Side-chain requirements for an antibody Fv directed at Gar1

The site on Gar1, an H/ACA RNA-protein complex protein from Methanosarcinales, posed a problem of mixed chemistry. Its strands and loops placed aromatic and aliphatic side chains among acids, bases and histidines. A binder had to cover nonpolar surface without stripping water from polar groups for which it offered no partner.

Target sequence: MKTLGTVLHTSSHKNLIVRGDENKKTLLPRMNNVVFNRKMKKLGKVNDVFGPVDHPYFSVRLYQNVANEELLNLKHKHVYVK

Starting Fv: VH: EVQLVQSGAEVKKPGASVKVSCKASGYTFTSYVMHWVRQAPGQGLEWIGGIDPGKGKTIYRRKFQGRVTMTADTSTSTVYMELSSLRSEDTAVYYCARELYTAFDYWGQGTLVTVSS VL: DVQVTQSPSSLSASVGDRVTITCRSSQSRNKDLLRFMISWYLHKPGKAPQLLIYEGSTRASGVPDRFSGSGSGTDFTLTISSLQPEDFATYYCMQNYKDKYTFGQGTKVEIK

Binder residues are marked HC (heavy chain) or LC (light chain) and are numbered sequentially along each chain. All structures and all shifts in binding were computed, and none was checked by experiment. Each variant was made from, and compared with, the best design at that point, called the parent.

(1) The first variant combined HC Y101→F with LC D99→N. The tyrosine had rested against target R19, E22 and H55 and hydrogen-bonded to E22, while the aspartate had only grazed target V53. The variant was predicted to bind far more weakly. It gave no reliable model of the complex, and the loss of the hydroxyl could not be separated from the loss of the charge.

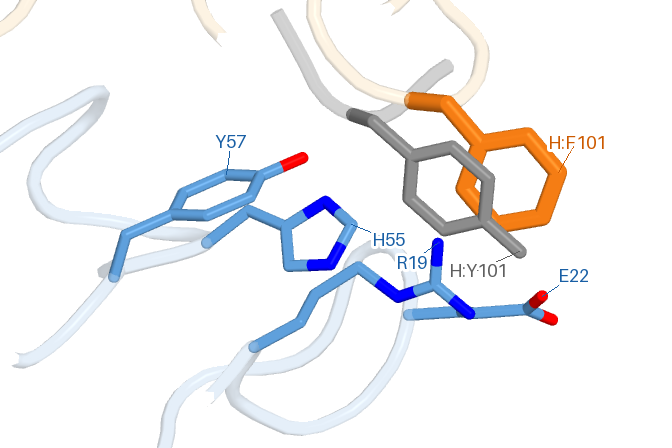
HC Y101→F with target R19, E22, H55 and Y57, showing the old side chain in gray, the new one in orange and target residues in blue. Here and below, any dashes link polar atoms that lie close in one sampled model; a bond that most other predictions lack is treated as absent in the text.

(2) HC V33→H was paired with LC R35→I. The valine had lain against target D54, and the arginine had hydrogen-bonded to target H9. The pair was predicted to be beneficial, and this variant became the parent. HC H33 still touched target D54, whereas LC I35 made no persistent contact. Histidine plausibly suited an acidic neighbor better than valine had, but neither change was tested alone.

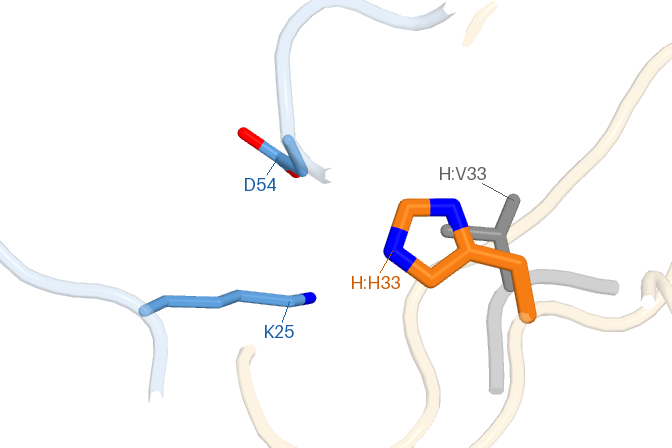
HC V33→H with target K25 and D54.

(3) LC E55→W replaced a glutamate that formed a salt bridge with target R19, hydrogen-bonded to target Y57 and lay against target L8 and Y57. Predicted binding was much weaker, and the parent was kept. The Fv could no longer be placed with confidence, probably because a bulky, uncharged indole could not reproduce the carboxylate's polar pairings.

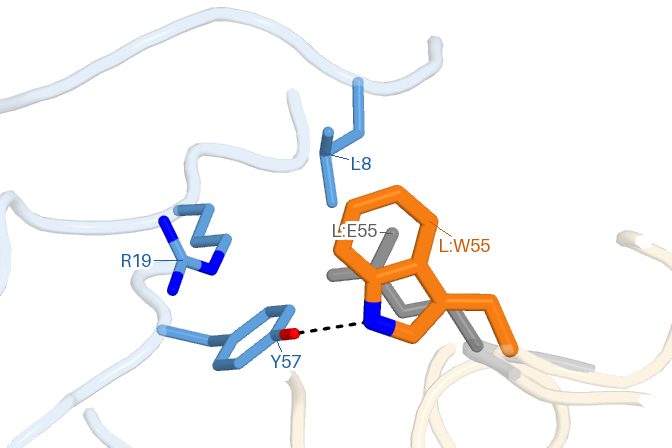
LC E55→W with target L8, R19 and Y57.

(4) LC M37→Y altered a methionine that sat against target F50 and G51. The change was predicted to be strongly deleterious and was dropped. No dependable binding geometry emerged. A flexible methionine can mold itself to the backbone exposed at a glycine, where a rigid ring may not have fitted.

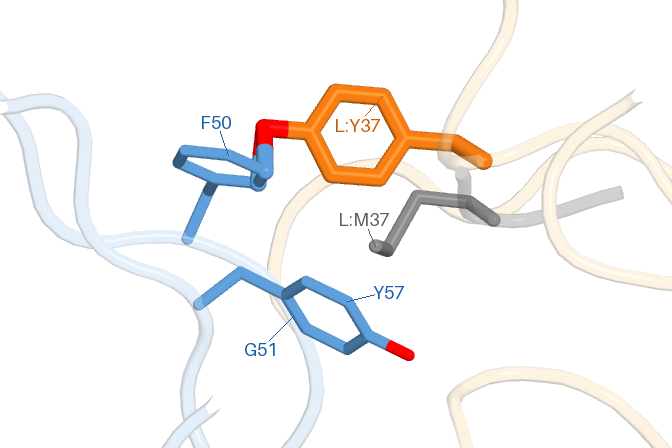
LC M37→Y with target F50, G51 and Y57.

(5) HC T102→P and LC N96→F were made together. The threonine had contacted target P52 and Y57, and the asparagine target G51 and P52. This variant was predicted to bind far more weakly than the parent, and its contacts could not be assigned. Proline may have distorted the HC loop, or phenylalanine may have crowded the target backbone.

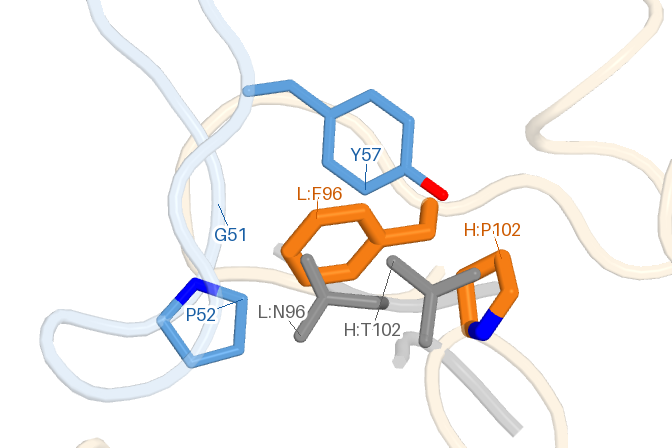
LC N96→F and HC T102→P with target G51, P52 and Y57.

(6) HC D52→N accompanied HC Y101→S. The aspartate had been close to the like charge of target D54. The tyrosine had touched target R19, E22 and H55, with hydrogen bonds to the first two. The combination was predicted to be highly deleterious and yielded no well-defined complex. Losing the large ring may have outweighed any relief of repulsion, although the two effects were not separated.

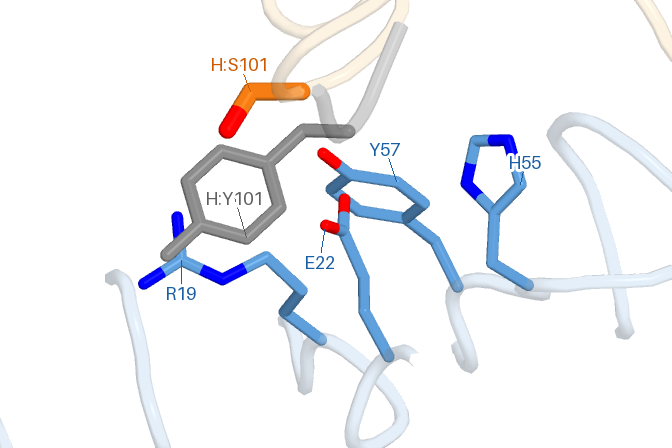
HC Y101→S with target R19, E22, H55 and Y57.

(7) LC N96→F was next made alone, at the asparagine that met target G51 and P52. It was predicted to bind more weakly and was not retained. The phenylalanine reached the same residues, but LC D99 lost target V53, and HC H33 exchanged its packing against target D54 for a hydrogen bond. The larger side chain appeared to shift its surroundings. The milder loss than in variant 5 suggested that HC T102→P had added to the damage there.

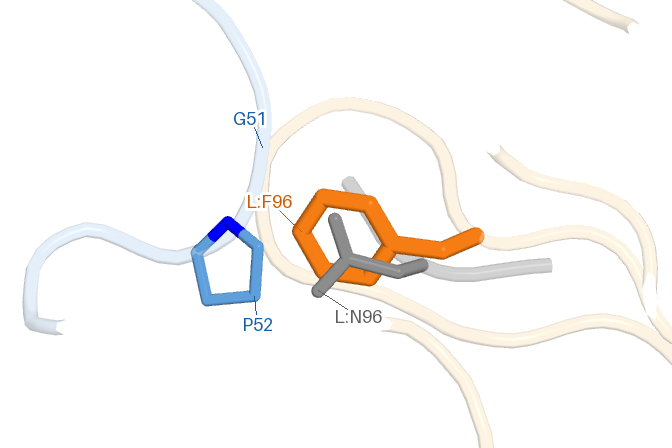
LC N96→F with target G51 and P52.

(8) HC D52→S removed the carboxylate that lay near target D54. The change was predicted to be neutral, so the parent stood. The serine made no lasting contact with the target, and the result implied that this pair of like charges had cost little.

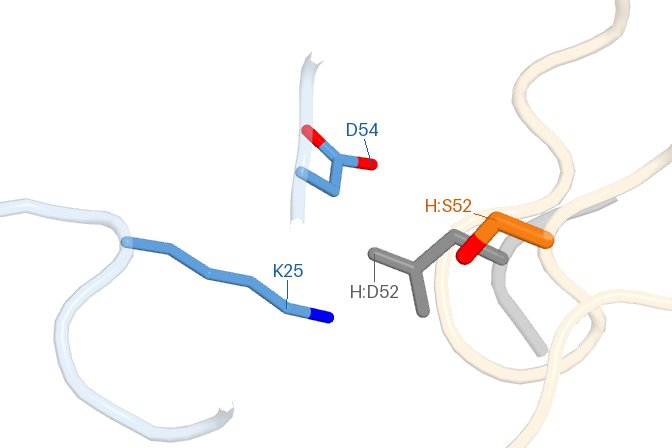
HC D52→S with target K25 and D54.

(9) LC F36→Y added a hydroxyl to a ring that leaned on target H9 and I17. The variant was predicted to bind more tightly and became the parent. The tyrosine kept both contacts and also reached target F50. A ring with a polar tip may have suited this boundary between nonpolar side chains and a histidine, although no hydrogen bond to the target was seen for it.

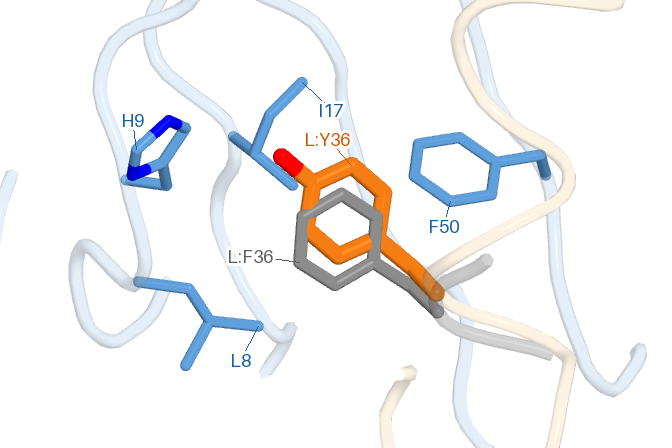
LC F36→Y with target L8, H9, I17 and F50.

(10) HC Y101→D replaced the tyrosine, which in this parent lay against target R19 and H55. The single change was predicted to weaken binding greatly and was rejected. No trustworthy arrangement of the complex was obtained. Although aspartate can pair with arginine, it was probably too short and polar to replace the surface that the ring had supplied.

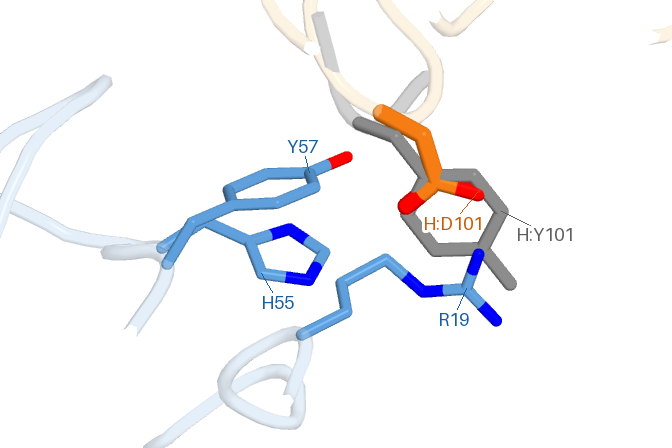
HC Y101→D with target R19, H55 and Y57.

(11) HC K57→Y was combined with LC D99→N. The lysine had formed a salt bridge with target D54, and the aspartate had touched target V53. Together they were predicted to be strongly deleterious, and the position of the Fv became uncertain. Loss of the salt bridge was one possible cause, and the LC change shared with variant 1 was another.

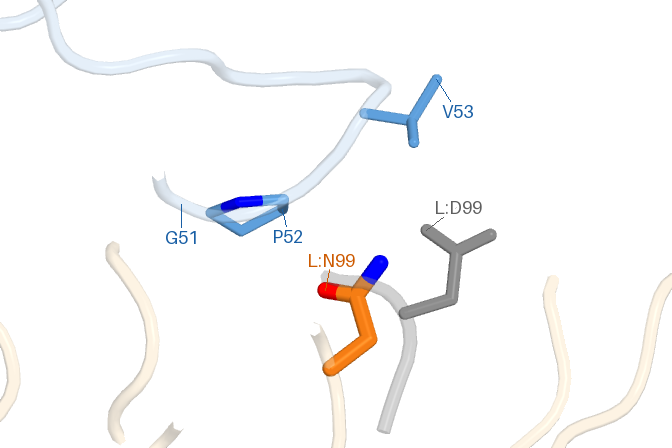
LC D99→N with target G51, P52 and V53.

(12) LC K31→P was introduced with LC D99→N. This lysine had no regular partner on the target, while the aspartate contacted target V53. The variant was predicted to bind much more weakly, and no credible complex was modeled. All three variants carrying LC D99→N had thus fared badly, which cast suspicion on that change. It was never isolated, however, and here proline could have disturbed the first LC binding loop.

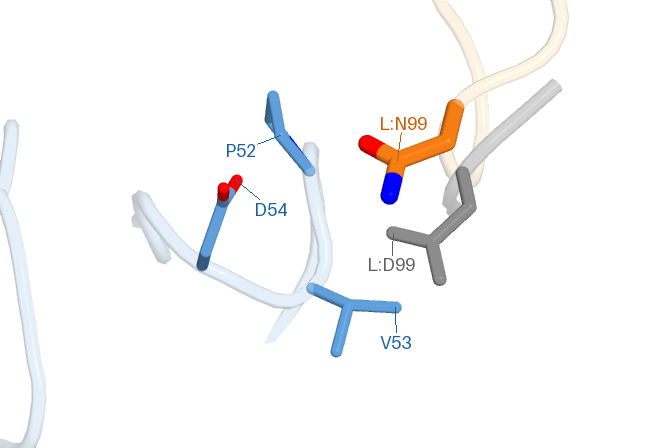
LC D99→N with target P52, V53 and D54.

(13) HC Y101→L and LC Y36→M exchanged two rings for nonaromatic, hydrophobic side chains. The HC tyrosine had contacted target R19 and H55, and the LC tyrosine target H9, I17 and F50. The pair was predicted to be neutral and was not carried forward. The leucine retained target R19, and the methionine touched target H9, I17 and Y57. Elsewhere, LC D32 gained a hydrogen bond to target N15, and LC L34 met target F50. Nonpolar bulk seemed able to stand in for both rings, though a gain at one position could have masked a loss at the other.

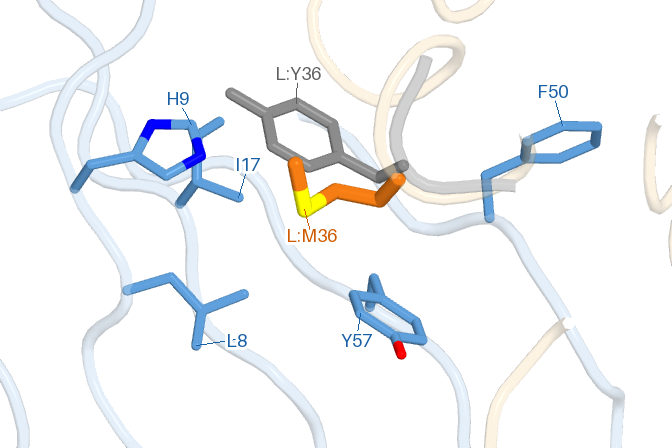
LC Y36→M with target L8, H9, I17, F50 and Y57.

(14) LC N30→T was tested with LC Y36→R. The asparagine had hydrogen-bonded to target D48, and the tyrosine had covered target H9, I17 and F50. Binding was predicted to be far weaker than that of the parent. With no reliable structure, the cause remained open: threonine may have missed the hydrogen bond, or arginine may have brought a charge onto a largely nonpolar patch.

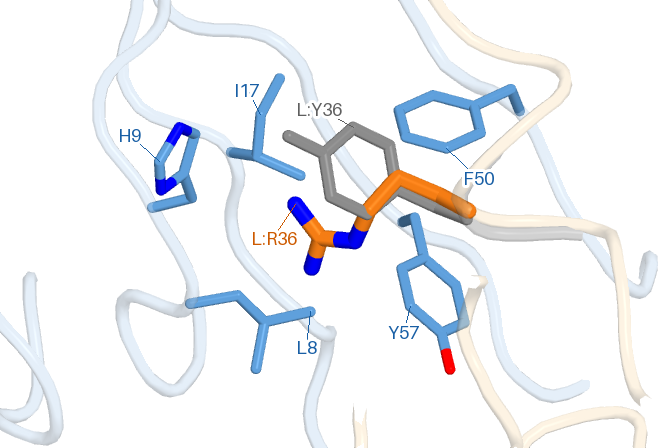
LC Y36→R, with the variant superimposed on the parent's pose, beside target L8, H9, I17, F50 and Y57.

(15) LC Y97→S shortened a residue that had no consistent contact with the target. The change was predicted to be beneficial, and the variant became the parent. The serine only brushed target F50, but LC Q27 and LC L34 now settled against that ring, and HC H33 gained a hydrogen bond to target D54. The benefit was probably indirect, with the smaller side chain leaving room for neighboring residues to close in.

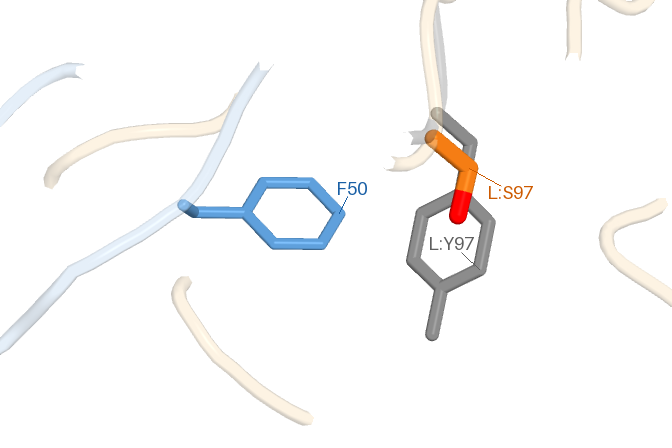
LC Y97→S with target F50.

(16) LC N96→Y changed the asparagine that still lay on target G51 and P52. The variant was predicted to bind far more weakly and was discarded. The tyrosine kept those contacts, but LC N30 lost its packing against target D48, and LC L34 and LC K98 both lost theirs against target F50. As with phenylalanine, a ring here appeared to displace other parts of the interface.

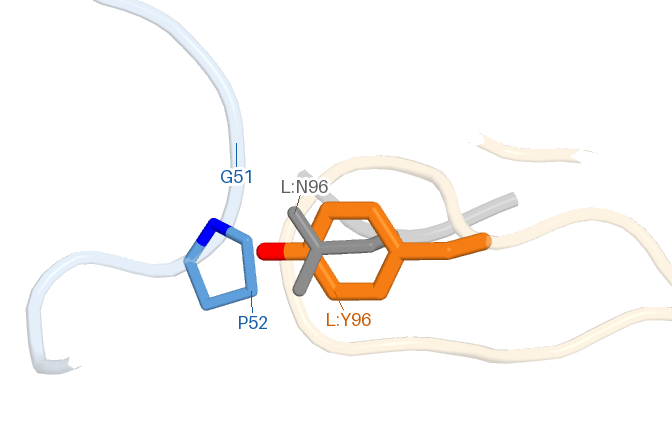
LC N96→Y with target G51 and P52.

(17) LC Y36→H replaced a tyrosine that, in this parent, touched target L8, I17 and Y57. The change was predicted to be strongly deleterious. The histidine contacted target H9 and I17 and hydrogen-bonded to H9, but it did not reach target L8 or Y57. The new bond apparently failed to repay the loss of nonpolar coverage.

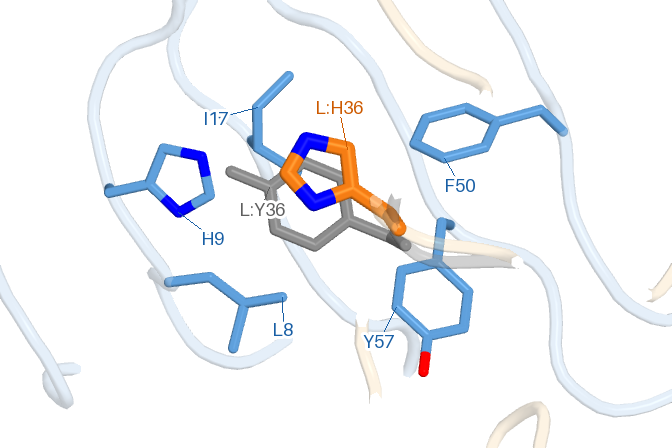
LC Y36→H with target L8, H9, I17, F50 and Y57.

The best design overall was variant 15, which carried HC V33→H, LC R35→I, LC F36→Y and LC Y97→S. It was predicted to bind far more tightly than the starting Fv, and its interface was modeled with confidence.

Final Fv: VH: EVQLVQSGAEVKKPGASVKVSCKASGYTFTSYHMHWVRQAPGQGLEWIGGIDPGKGKTIYRRKFQGRVTMTADTSTSTVYMELSSLRSEDTAVYYCARELYTAFDYWGQGTLVTVSS VL: DVQVTQSPSSLSASVGDRVTITCRSSQSRNKDLLIYMISWYLHKPGKAPQLLIYEGSTRASGVPDRFSGSGSGTDFTLTISSLQPEDFATYYCMQNSKDKYTFGQGTKVEIK

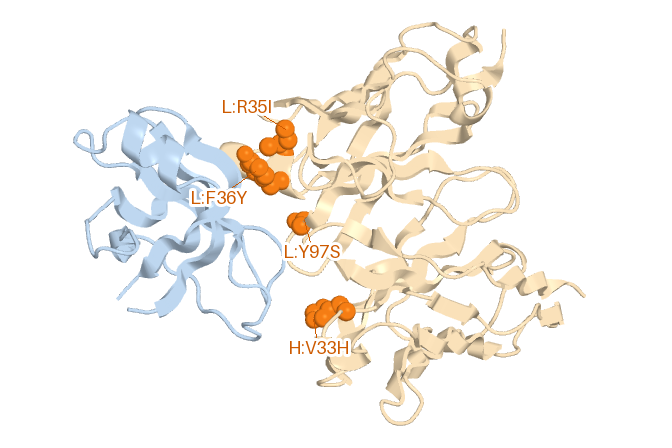
The whole final complex, with the target in pale blue, the binder in pale orange and the side chains that differ from the start as orange spheres.

Taken together, the predictions favored a nonpolar LC surface over target I17, F50 and Y57. LC L33, which was never varied, spanned this patch in the final model, supported by LC L34, Y36 and M37. At LC 36, tyrosine was preferred to phenylalanine, and methionine was tolerated in a paired change. Histidine was disfavored there, as was a pair that included arginine. Near target G51 and P52, the predictions favored keeping LC M37 and LC N96 over aromatic replacements, and probably HC T102 over proline. A small residue at LC 97 was favored, apparently because it let other side chains gather around target F50.

Around that center, the predictions favored an acid at LC 55 to pair with target R19 and Y57. HC 101 appeared to need a large, uncharged side chain against target R19, with tyrosine or possibly leucine preferred to short polar residues. Histidine at HC 33, facing target D54, was favored jointly with isoleucine at LC 35, whereas removing the nearby charge at HC 52 brought no gain. Keeping LC D99, LC N30 and HC K57 was the safer choice, although that evidence came only from paired changes. The main things to avoid were added rings beside target G51 and P52, charged or strongly polar replacements over the nonpolar patch, and loss of the partners of target R19.